A nanobody on a Meloidogyne galectin: what the binding surface asks for

The surface in question is a patch of neighbouring strands and the loops beside them, rich in aromatic side chains, with a few charged and polar residues around them. It belongs to a galectin from Meloidogyne, the root-knot nematodes that parasitise plant roots; the sequence shown may be one domain of the protein. The binder is a nanobody, a single antibody domain that reaches its target mainly through three loops, CDR1, CDR2 and CDR3. Structures and outcomes alike are computed here, and no experiment has confirmed any of them.

Target sequence: MVHIDGKEFLHYYLKDLPRLSLVEVSSAVELSSVQLCYREPFCPGHSILTDLTVPLTIDFAKLGYGTGFAPPKRIIILGTPLAQPESFSINIGEPGQLFVDANVLFRFSLLFNETQFILNTWIVGKGWELEYRYRPKGFPFKVGESFFLEILPSSNNWIHVVFVNGNAFGISRYDLSKVSQMSIEGDIQVSKVILCEQIEM
Starting nanobody: QVQLVESGGGLVQAGGSLRLSCAASRSISSNYVMGWYRQAPGKQRELVADILPGGGTKYADSVKGRFTIARDNAKNTAYLQMNSLKPEDTAVYYCNAENVLKRDSDLWGQGTQVTVSS

Backbone model:
């Protein structure tokens, strides 16, 4: 993110930030500060959940996060894969029992042994939709290393997943106005979940 | 103002192959989901395959293992490689592009006929 005189000038998500070794600013400008926002996204005035045990379910209404998943909302998850992990999943859905009587509009599944992740949707009465399968170059999750995962909606009902060391795009084409909960399951320790209602500019 | 230009359709015998191309008039690599849909006479348009900006792919069950979607960001072009074609694959194939950052951004090509003879 680039600001000029305290106002955002350019916002761009960079891939492979951990592999970058040089930033060059050239010209006759005098710099007063440089801030690198690569470790933990800033999210003022939001619910910050700690002391979490996986599997977990977060009811957005109980936390005052409201119903619906639309800008400027976003979710930040700080996690660490367990030893010898097989998989973990994050589910975002409508009211009710997920995978029974409530739609799961966004399911993110990481498959450690296949070095892949899958995005899918589960619909009451229909079951699984067609999956998106990602086979990234340089699998971004390492056993025992903490990571940040940011999940945010767009104005056209897309859900984006942004990794600390790269960008990935999730997809949901369903109306997100009834989203009310999130669950996390599998071979991950979650140290923090941040529910955001403002985008730091 | 992005325009989609399709090519590569035609007549082919069962078991044959075709490669469809969809060229965009502008760079689409960072913002667009590109995909292929098909519509046979009397049937609804259905997803065949699409590919996300980050490279994630989705295929209809009826084509999985036979069709491969790819994109070439340098050429602003998406490809659908269709192998082991069956008569049931006969349809008009449409290229689609959607900007993931904008509302009401769906773009459609004019369609190209694929006919698979038995």
């Amino acid at each position: 993110m680039v600001h000029i005189d305290g106002k955002e000038f350019l916002h761009y998500y960079l891939k492979d930030l951990p592999r970058l070794s040089l930033v060059e600013v050239s010209s006759a400008v005098e710099l007063s500060s440089v801030q690198l926002c690569y470790r933990e996204p800033f999210c003022p005035g939001h619910s910050i959940l700690t002391d979490l045990t996986v599997p977990l379910t977060i009811d957005f209404a109980k936390l005052g996060y409201g119903t619906g998943f639309a800008p400027p909302k976003r979710i930040i998850i700080l996690g660490t894969p367990l030893a010898q992990p097989e998989s973990f999943s994050i589910n975002i859905g409508e009211p009710g029992q997920l995978f029974v009587d409530a739609n799961v509009l966004f399911r993110f599944s990481l498959l450690f042994n296949e070095t892949q992740f899958i995005l899918n949707t589960w619909i009451v009465g229909k079951g699984w939709e067609l999956e998106y399968r990602y086979r990234p170059k340089g699998f971004p999750f390492k056993v025992g290393e903490s990571f940040f995962l940011e999940i945010l909606p767009s104005s056209n009902n897309w859900i984006h997943v942004v990794f600390v060391n790269g960008n990935a795009f999730g997809i949901s084409r369903y109306d997100l106005s009834k989203v009310s909960q999130m669950s996390i399951e599998g071979d991950i320790q979650v140290s923090k979940v941040i529910l955001c209602e403002q985008i730091e500019m | 103002q992005v325009q989609l230009v399709e090519s590569g359709g035609g007549l082919v015998q069962a078991g044959g192959s075709l490669r469809l191309s969809c060229a965009a008039s502008r760079s689409i690599s960072s913002n667009y989901v590109m995909g292929w849909y098909r519509q046979a006479p009397g049937k609804q348009r259905e997803l065949v395959a699409d590919i996300l900006p980050g490279g994630g792919t989705k295929y209809a069950d009826s084509v999985k293992g036979r069709f491969t979607i790819a994109r070439d960001n340098a050429k602003n072009t998406a490809y659908l490689q269709m192998n082991s074609l069956k008569p049931e694959d006969t349809a008009v194939y449409y290229c689609n592009a959607e900007n993931v950052l904008k509302r009401d951004s769906d773009l459609w090509g004019q369609g190209t006929q694929v006919t698979v003879s038995s």

Numbers count sequentially along each chain as shown, so they may differ from standard antibody numbering. On the target, the strands supply Y132, R133, Y134, L152, S154, W158, H160, A168, F169 and G170, while loops supply L130, E131, S155, N156 and R173.

How does the starting nanobody sit on this patch? Its CDR2 covers one side: binder D50 and K58 both hydrogen-bond to target Y132, L52 packs against Y132, Y134 and W158, and T57 pairs backbone to backbone with R133. Its CDR3 covers the other: V100 packs on W158 and H160, E98 forms a salt bridge with R173, and the backbones of N99 and K102 hydrogen-bond to N156. This design is the first template, and each round alters the best design so far.

Begin in CDR3. What happens with L101->W/R103->Y, which puts a large aromatic in place of leucine and a neutral aromatic in place of a positive charge?

Result: the pair is predicted to strengthen binding, and it becomes the template. L101 makes only marginal contact with target N156 and H160, whereas W101 packs on L152, H160 and F169. R103 gives up a side-chain hydrogen bond to the backbone of S155, but Y103 still packs on S155 and N156. The backbone of V100 also gains a hydrogen bond to H160. The larger aromatic surface of tryptophan probably helps, though the two changes are not separated.

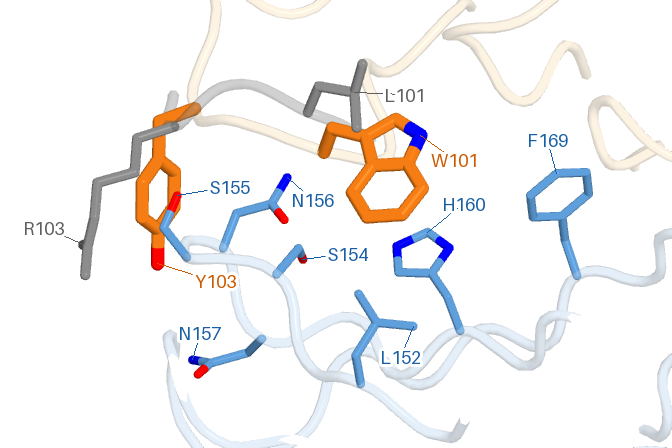
L101->W/R103->Y in close-up, with the old side chains in gray, the new ones in orange and target residues in blue, including L152, N156, H160 and F169. Here and below, any dashes link polar atoms that lie close in one sampled model; the description keeps to bonds found in a majority of the models.

Now CDR2. Does it matter which positive side chain sits at position 58, if the change is K58->R?

Result: predicted affinity rises, and R58 is carried forward. The contacts hardly differ: lysine and arginine both pack on L130, E131 and Y132, and both hydrogen-bond to Y132. Arginine even comes close to R173, a like charge that should be mildly unfavourable. The contacts therefore do not explain the gain.

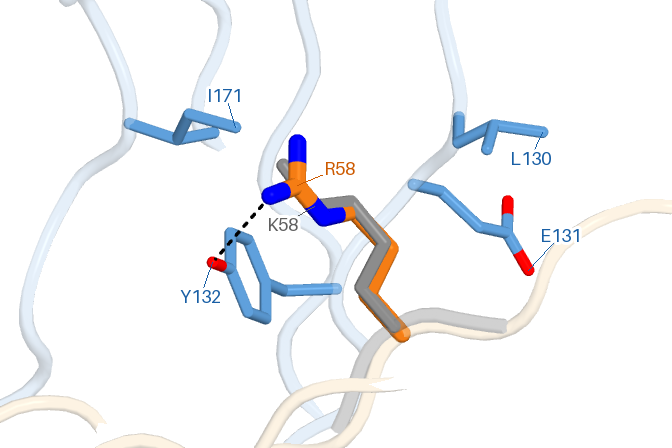
K58->R beside target residues L130, E131, Y132 and I171.

If a long side chain is what position 58 needs, would an uncharged one serve? The change is R58->M.

Result: it is predicted to weaken binding by a large margin, so R58 stays. The model no longer settles on a dependable placement, which leaves no new contacts to compare with the old ones. A likely reason is that methionine has neither the charge nor the hydrogen-bonding ability of arginine.

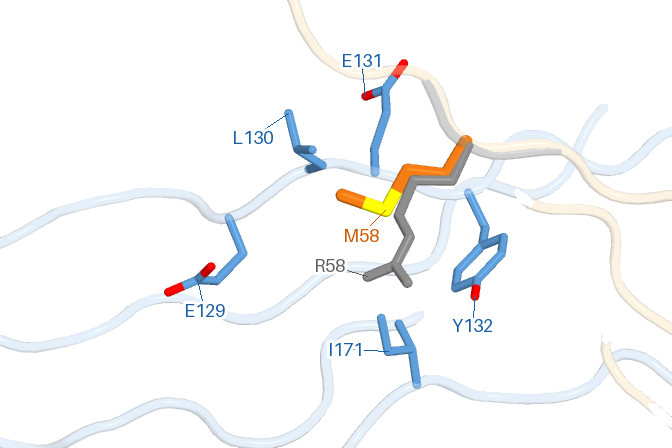
R58->M laid onto the earlier design's pose, near target residues E129, L130, E131, Y132 and I171.

And with no side chain there at all? The change is R58->G.

Result: predicted affinity falls steeply, and the template is unchanged. G58 only grazes L130, E131 and Y132, and the hydrogen bond to Y132 is gone. Some neighbours make up ground: L47 packs on L130, L52 reaches Y134, and the backbone of P53 hydrogen-bonds to Y134, although L52 loses F169. The likeliest reading is that these gains cannot replace what the arginine side chain supplied.

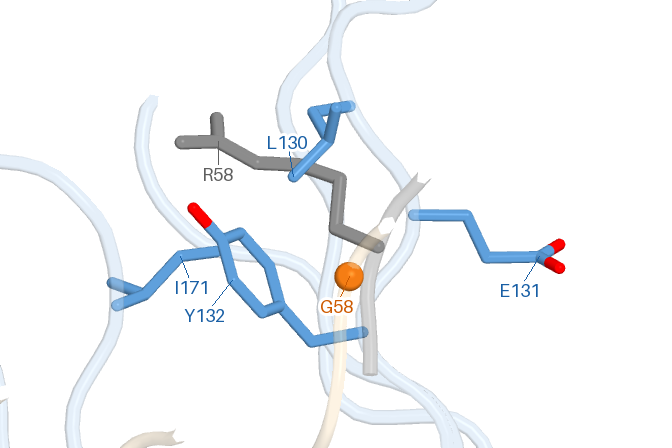
R58->G near target residues L130, E131, Y132 and I171.

Aspartate and asparagine are almost the same size, but only aspartate carries a negative charge. What does D50->N do in CDR2?

Result: this small change is predicted to weaken binding greatly, and D50 is kept. In the template, D50 packs on Y132 and hydrogen-bonds to it; with N50 the model gives no reliable placement. Asparagine can still hydrogen-bond, so the lost negative charge is the likelier culprit.

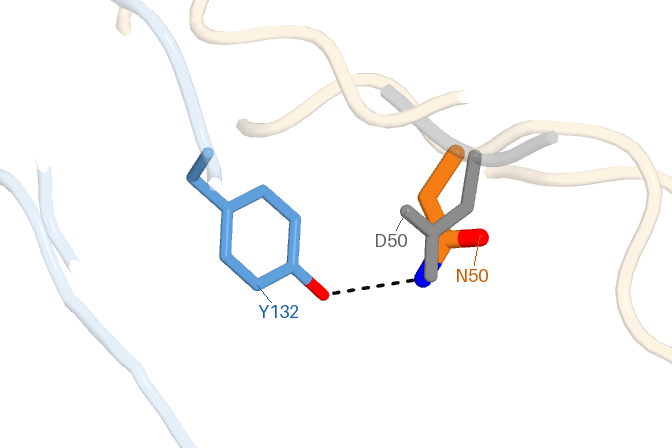
D50->N beside target residue Y132.

Position 52 lies among aromatic residues of the target. What if it becomes aromatic too, through L52->F?

Result: predicted affinity drops sharply, and the template keeps its leucine. L52 packs on Y132, W158 and F169. F52 touches W158, H160, A168, F169 and G170, a longer list, but it loses Y132 and the whole binding pose shifts; R58 also moves away from R173. Perhaps the phenyl ring is too bulky for the place leucine occupies.

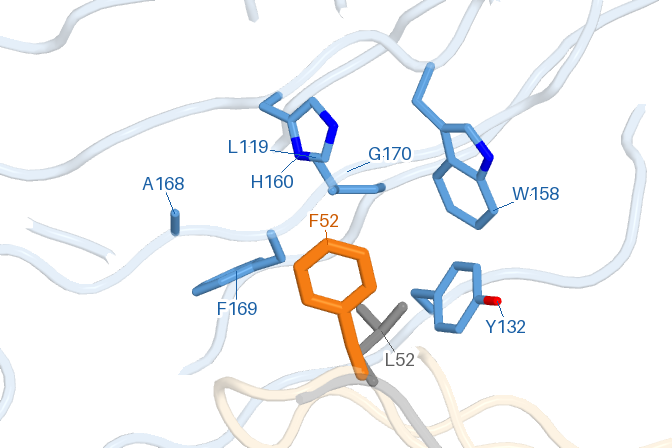
L52->F among target residues including Y132, W158, H160, A168 and F169.

Consider two changes in different loops: V33->G/G55->D, which removes a side chain from CDR1 and adds a negative charge to CDR2. How do they fare together?

Result: together they are predicted to strengthen binding, and both enter the template. The contacts do not say why. V33 packed on W158, and G33 has no steady contact with the target. D55, like the glycine before it, makes only slight contact with R133 and Y134. Elsewhere, L52 loses F169 and E98 loses its hydrogen bond to W158. A negative charge near R133 may be favourable, but the pair cannot show which change matters.

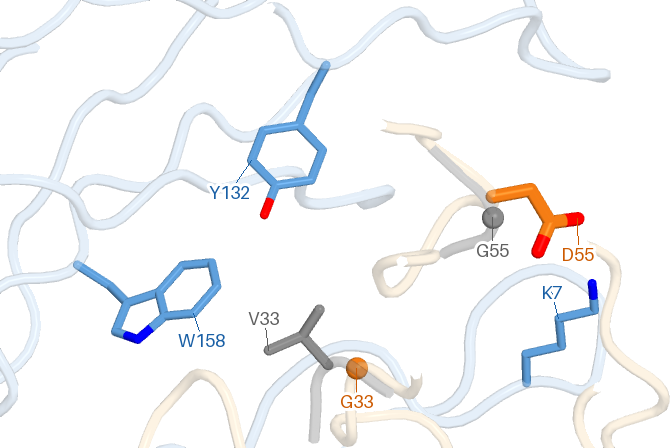
V33->G/G55->D with target residues K7, Y132 and W158.

Next to D55 is a glycine. What follows from G56->P/K102->L, with a rigid residue in CDR2 and a greasy one in place of a charge in CDR3?

Result: predicted affinity falls heavily, and neither change is kept. G56 barely meets Y132, R133 and Y134, while P56 packs on Y132, Y134 and F169. At position 102 the backbone hydrogen bond to N156 survives. More packing thus accompanies a poorer prediction; the added bulk at 56 may be unwelcome, but the blame cannot be divided between the two.

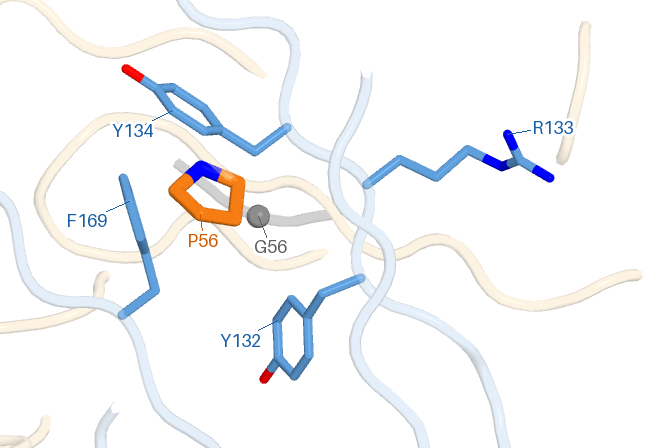
G56->P near target residues Y132, R133, Y134 and F169.

Serine is small and flexible by comparison. Does position 56 accept it, in G56->S alone?

Result: it is predicted to weaken binding severely, so the glycine remains. S56 packs on Y134, where glycine made only light contact, yet the pose shifts. Even a small side chain may take up room that this close approach needs.

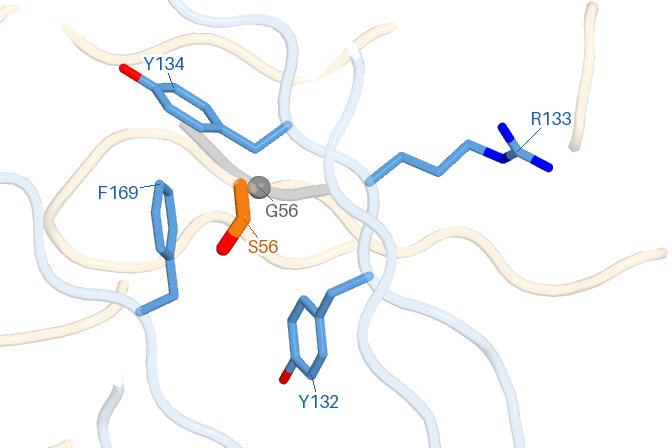
G56->S near target residues Y132, R133, Y134 and F169.

Return to position 52 with a ring that also carries a hydroxyl. What does L52->Y do?

Result: predicted affinity falls by a wide margin, and L52 stays. Y52 packs on Y132 and W158, just as leucine does in the current template. E98 regains a salt bridge with R173, and R58 no longer sits close to that like charge. Nothing in these contacts accounts for the loss, though tyrosine's extra size and polarity may count against it.

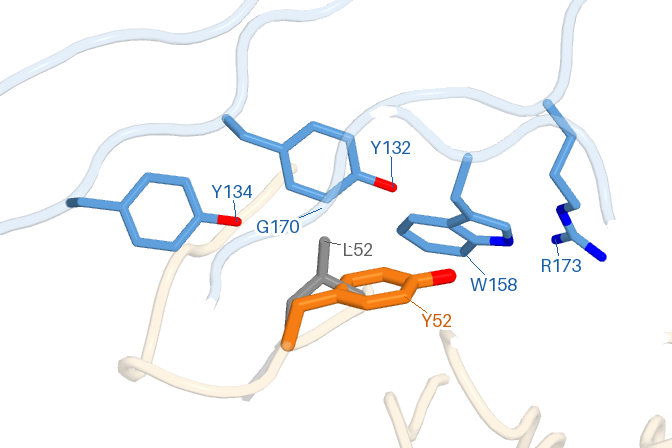
L52->Y near target residues Y132, Y134, W158, G170 and R173.

Suppose both loops receive phenylalanine, with L52->F/W101->F. Is the result any different?

Result: the pair is predicted to weaken binding strongly, and the template holds. F52 keeps the packing on Y132 and W158. W101 packs on L152, S154 and H160; F101 keeps S154 and H160, gains F169 and loses L152. The backbone of V100 also loses its hydrogen bond to H160. Phenylalanine's smaller aromatic surface may contribute at 101, but the two changes are not isolated.

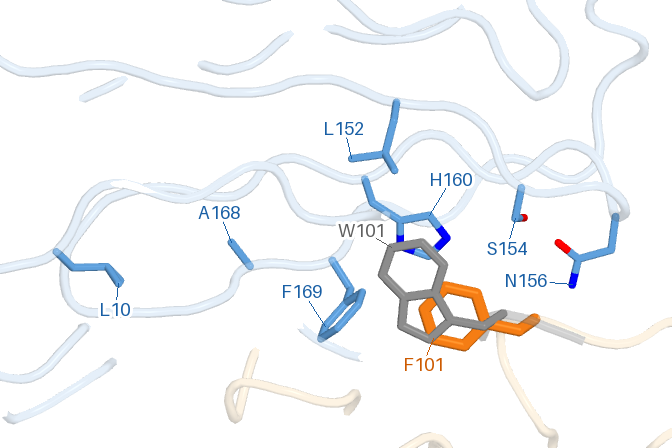
W101->F, one of this round's two changes, near target residues including L152, S154, H160 and F169.

Isoleucine has the same number of atoms as leucine, but branches differently. How does L52->I/Y103->F do, where the second change removes only a hydroxyl?

Result: predicted affinity falls, less drastically than in the previous round, and neither change is carried forward. I52 packs on Y132 and W158 and adds Y134. F103 packs on N156 and adds S155, while E98 forms a salt bridge with R173. The contacts grow, so they do not explain the loss.

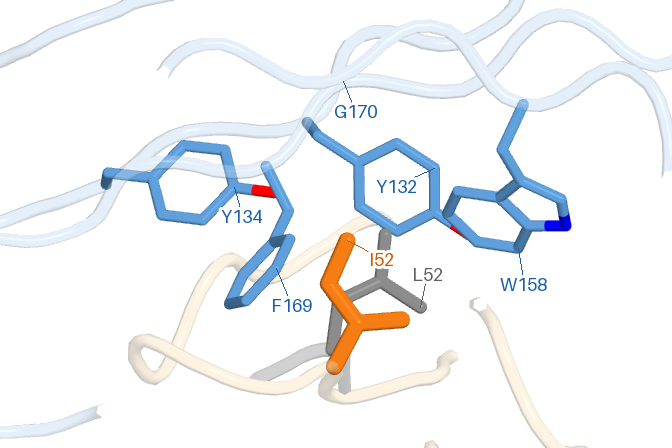
L52->I near target residues Y132, Y134, W158, F169 and G170.

What if position 56 takes a negative charge, like its neighbour D55? The change is G56->D.

Result: binding is predicted to weaken markedly, and G56 is retained. The slight contacts of glycine with Y132, R133 and Y134 give way to a model with no trustworthy placement. Added bulk could again be the problem, and a second negative charge beside D55 may add to it.

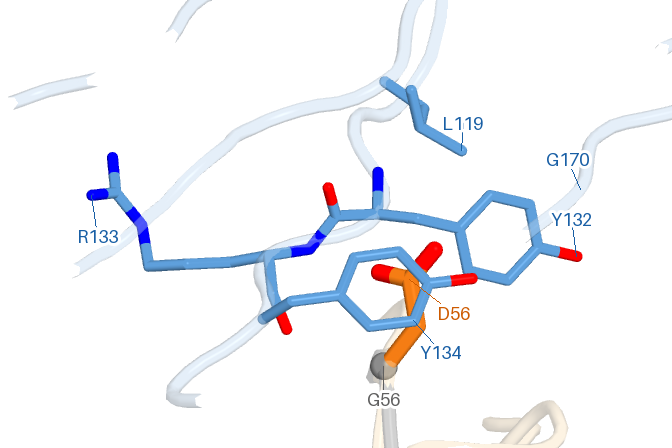
G56->D laid onto the earlier design's pose, near target residues L119, Y132, R133, Y134 and G170.

Histidine can hydrogen-bond but is shorter than arginine and often uncharged. What comes of L52->I/R58->H?

Result: a large fall in predicted affinity, so the template stands. Neither new side chain can be placed with confidence. The template's packing of L52 on Y132 and W158, and R58's hydrogen bond to Y132, therefore have no dependable counterpart. Losing arginine's reach and full charge is a plausible cause, but isoleucine came with it.

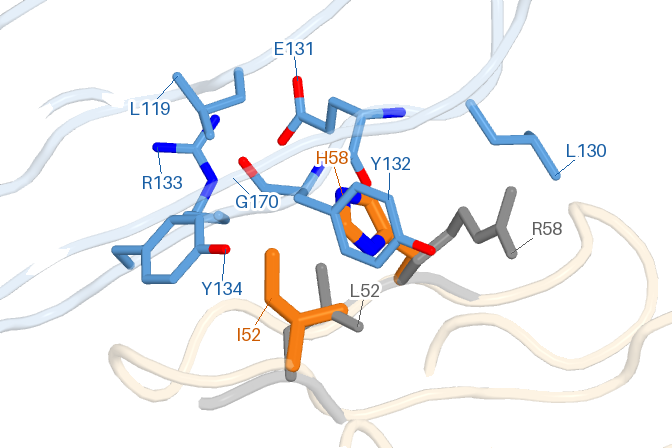
L52->I/R58->H laid onto the earlier design's pose, near target residues including L130, E131, Y132 and Y134.

Position 53 sits beside 52 and holds a proline. What does L52->F/P53->M do?

Result: the pair is predicted to weaken binding badly, and both original residues stay. F52 packs on Y132 but loses W158. P53 lightly touches Y134, A168 and F169; M53 keeps only the first two. The lost packing on W158 fits the outcome, though this round cannot separate the two changes.

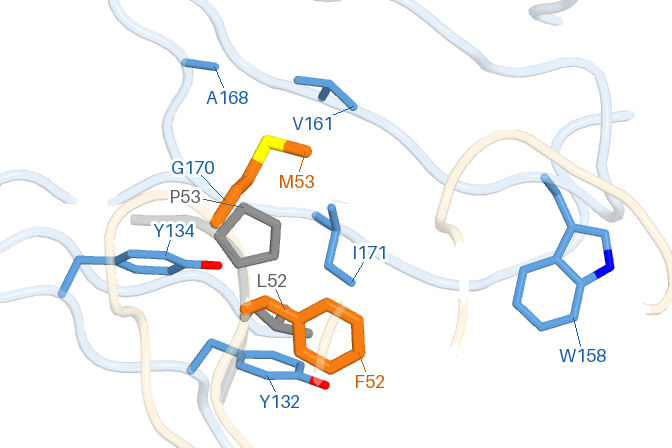
L52->F/P53->M near target residues including Y132, Y134, W158 and A168.

Now place a charge in the middle of CDR3. What is the effect of V100->E?

Result: predicted affinity falls dramatically, and V100 remains. E100 still packs on W158 and H160, and it gains a hydrogen bond to H160. Its backbone, however, bonds to W158 in place of N156 and H160. Burying a charge against aromatic neighbours is probably costly, and the new bond does not appear to repay it.

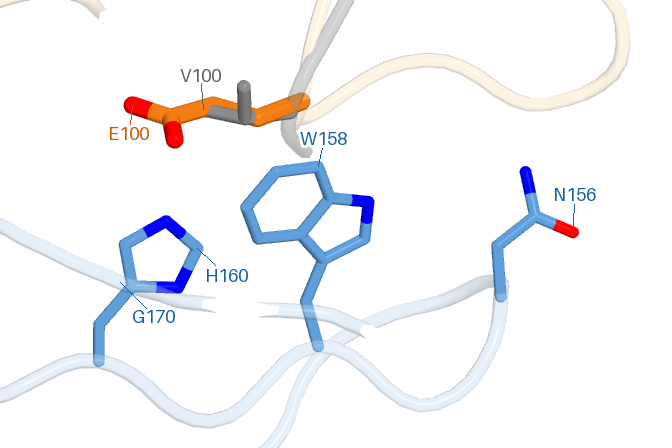
V100->E near target residues N156, W158, H160 and G170.

How does phenylalanine at 101 fare with a different partner, in P53->S/W101->F?

Result: the pair is predicted to weaken binding, though not among the steepest falls, and it is not adopted. F101 packs on H160 alone, without L152 and S154. S53 loses the slight touch on F169. Y103 gains a hydrogen bond to N157, but the backbone bonds of V100 to H160 and K102 to N156 disappear. The smaller ring may leave CDR3 less well held, with the serine's share unknown.

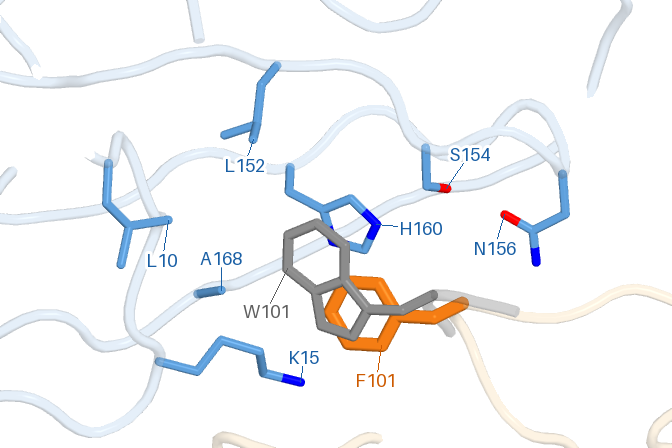
W101->F, one of this round's two changes, near target residues including L152, S154, N156 and H160.

Threonine is close to valine in size but carries a hydroxyl. What does D55->G/V100->T do, the first part of which restores the starting glycine?

Result: predicted affinity falls far, and the template keeps D55 and V100. G55 makes the same faint contact with R133 and Y134 as D55. T100 packs on W158 but not H160, and its backbone keeps the bond to H160 while losing the one to N156. Threonine's polarity may suit this greasy spot less well, but the loss of D55's charge is mixed in.

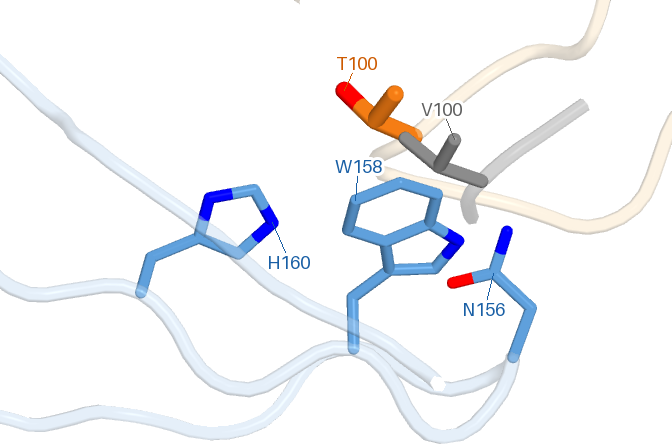
V100->T near target residues N156, W158 and H160.

The best design overall is therefore the one that combines V33->G, G55->D, K58->R, L101->W and R103->Y, and it is predicted to bind far more strongly than the starting nanobody.

Final nanobody: QVQLVESGGGLVQAGGSLRLSCAASRSISSNYGMGWYRQAPGKQRELVADILPGDGTRYADSVKGRFTIARDNAKNTAYLQMNSLKPEDTAVYYCNAENVWKYDSDLWGQGTQVTVSS

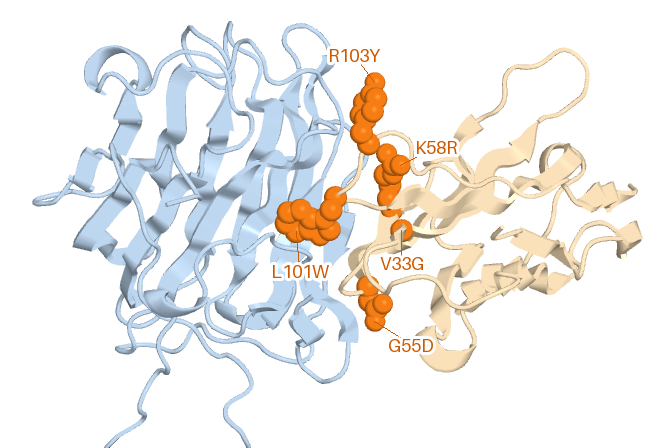
The whole final complex, with the target in pale blue, the binder in pale orange and the side chains that differ from the start as orange spheres.

So what does this target want from a binder? In CDR2, the predictions favor aspartate at 50 and arginine at 58, both hydrogen-bonding to target Y132. Asparagine at 50 fares much worse; at 58, lysine is second to arginine, and methionine or glycine is far poorer. Leucine suits position 52, against Y132 and W158: phenylalanine and tyrosine each fail there alone, while isoleucine was tried only alongside other changes. Position 56 favors glycine, since serine and aspartate each bring a large predicted loss, and so does proline in a pair.

In CDR3, the predictions favor a compact, greasy valine at 100, against W158 and H160. Glutamate there is strongly disfavored, and threonine is doubtful because it came with another change. Tryptophan at 101, packing on L152, S154 and H160, looks better than leucine or phenylalanine, but every comparison included a second change. Tyrosine at 103 carries the same doubt, as do glycine at 33 and aspartate at 55. Backbone hydrogen bonds from N99, V100 and K102 to N156, and from T57 to R133, complete the interface, so the loops' shape matters as well as their side chains.

What should be avoided? The predictions warn against side chains at 56, rings at 52, a buried charge at 100 and the loss of charge at 50 or 58. They also warn against counting contacts alone, because several changes that add contacts are still predicted to weaken binding.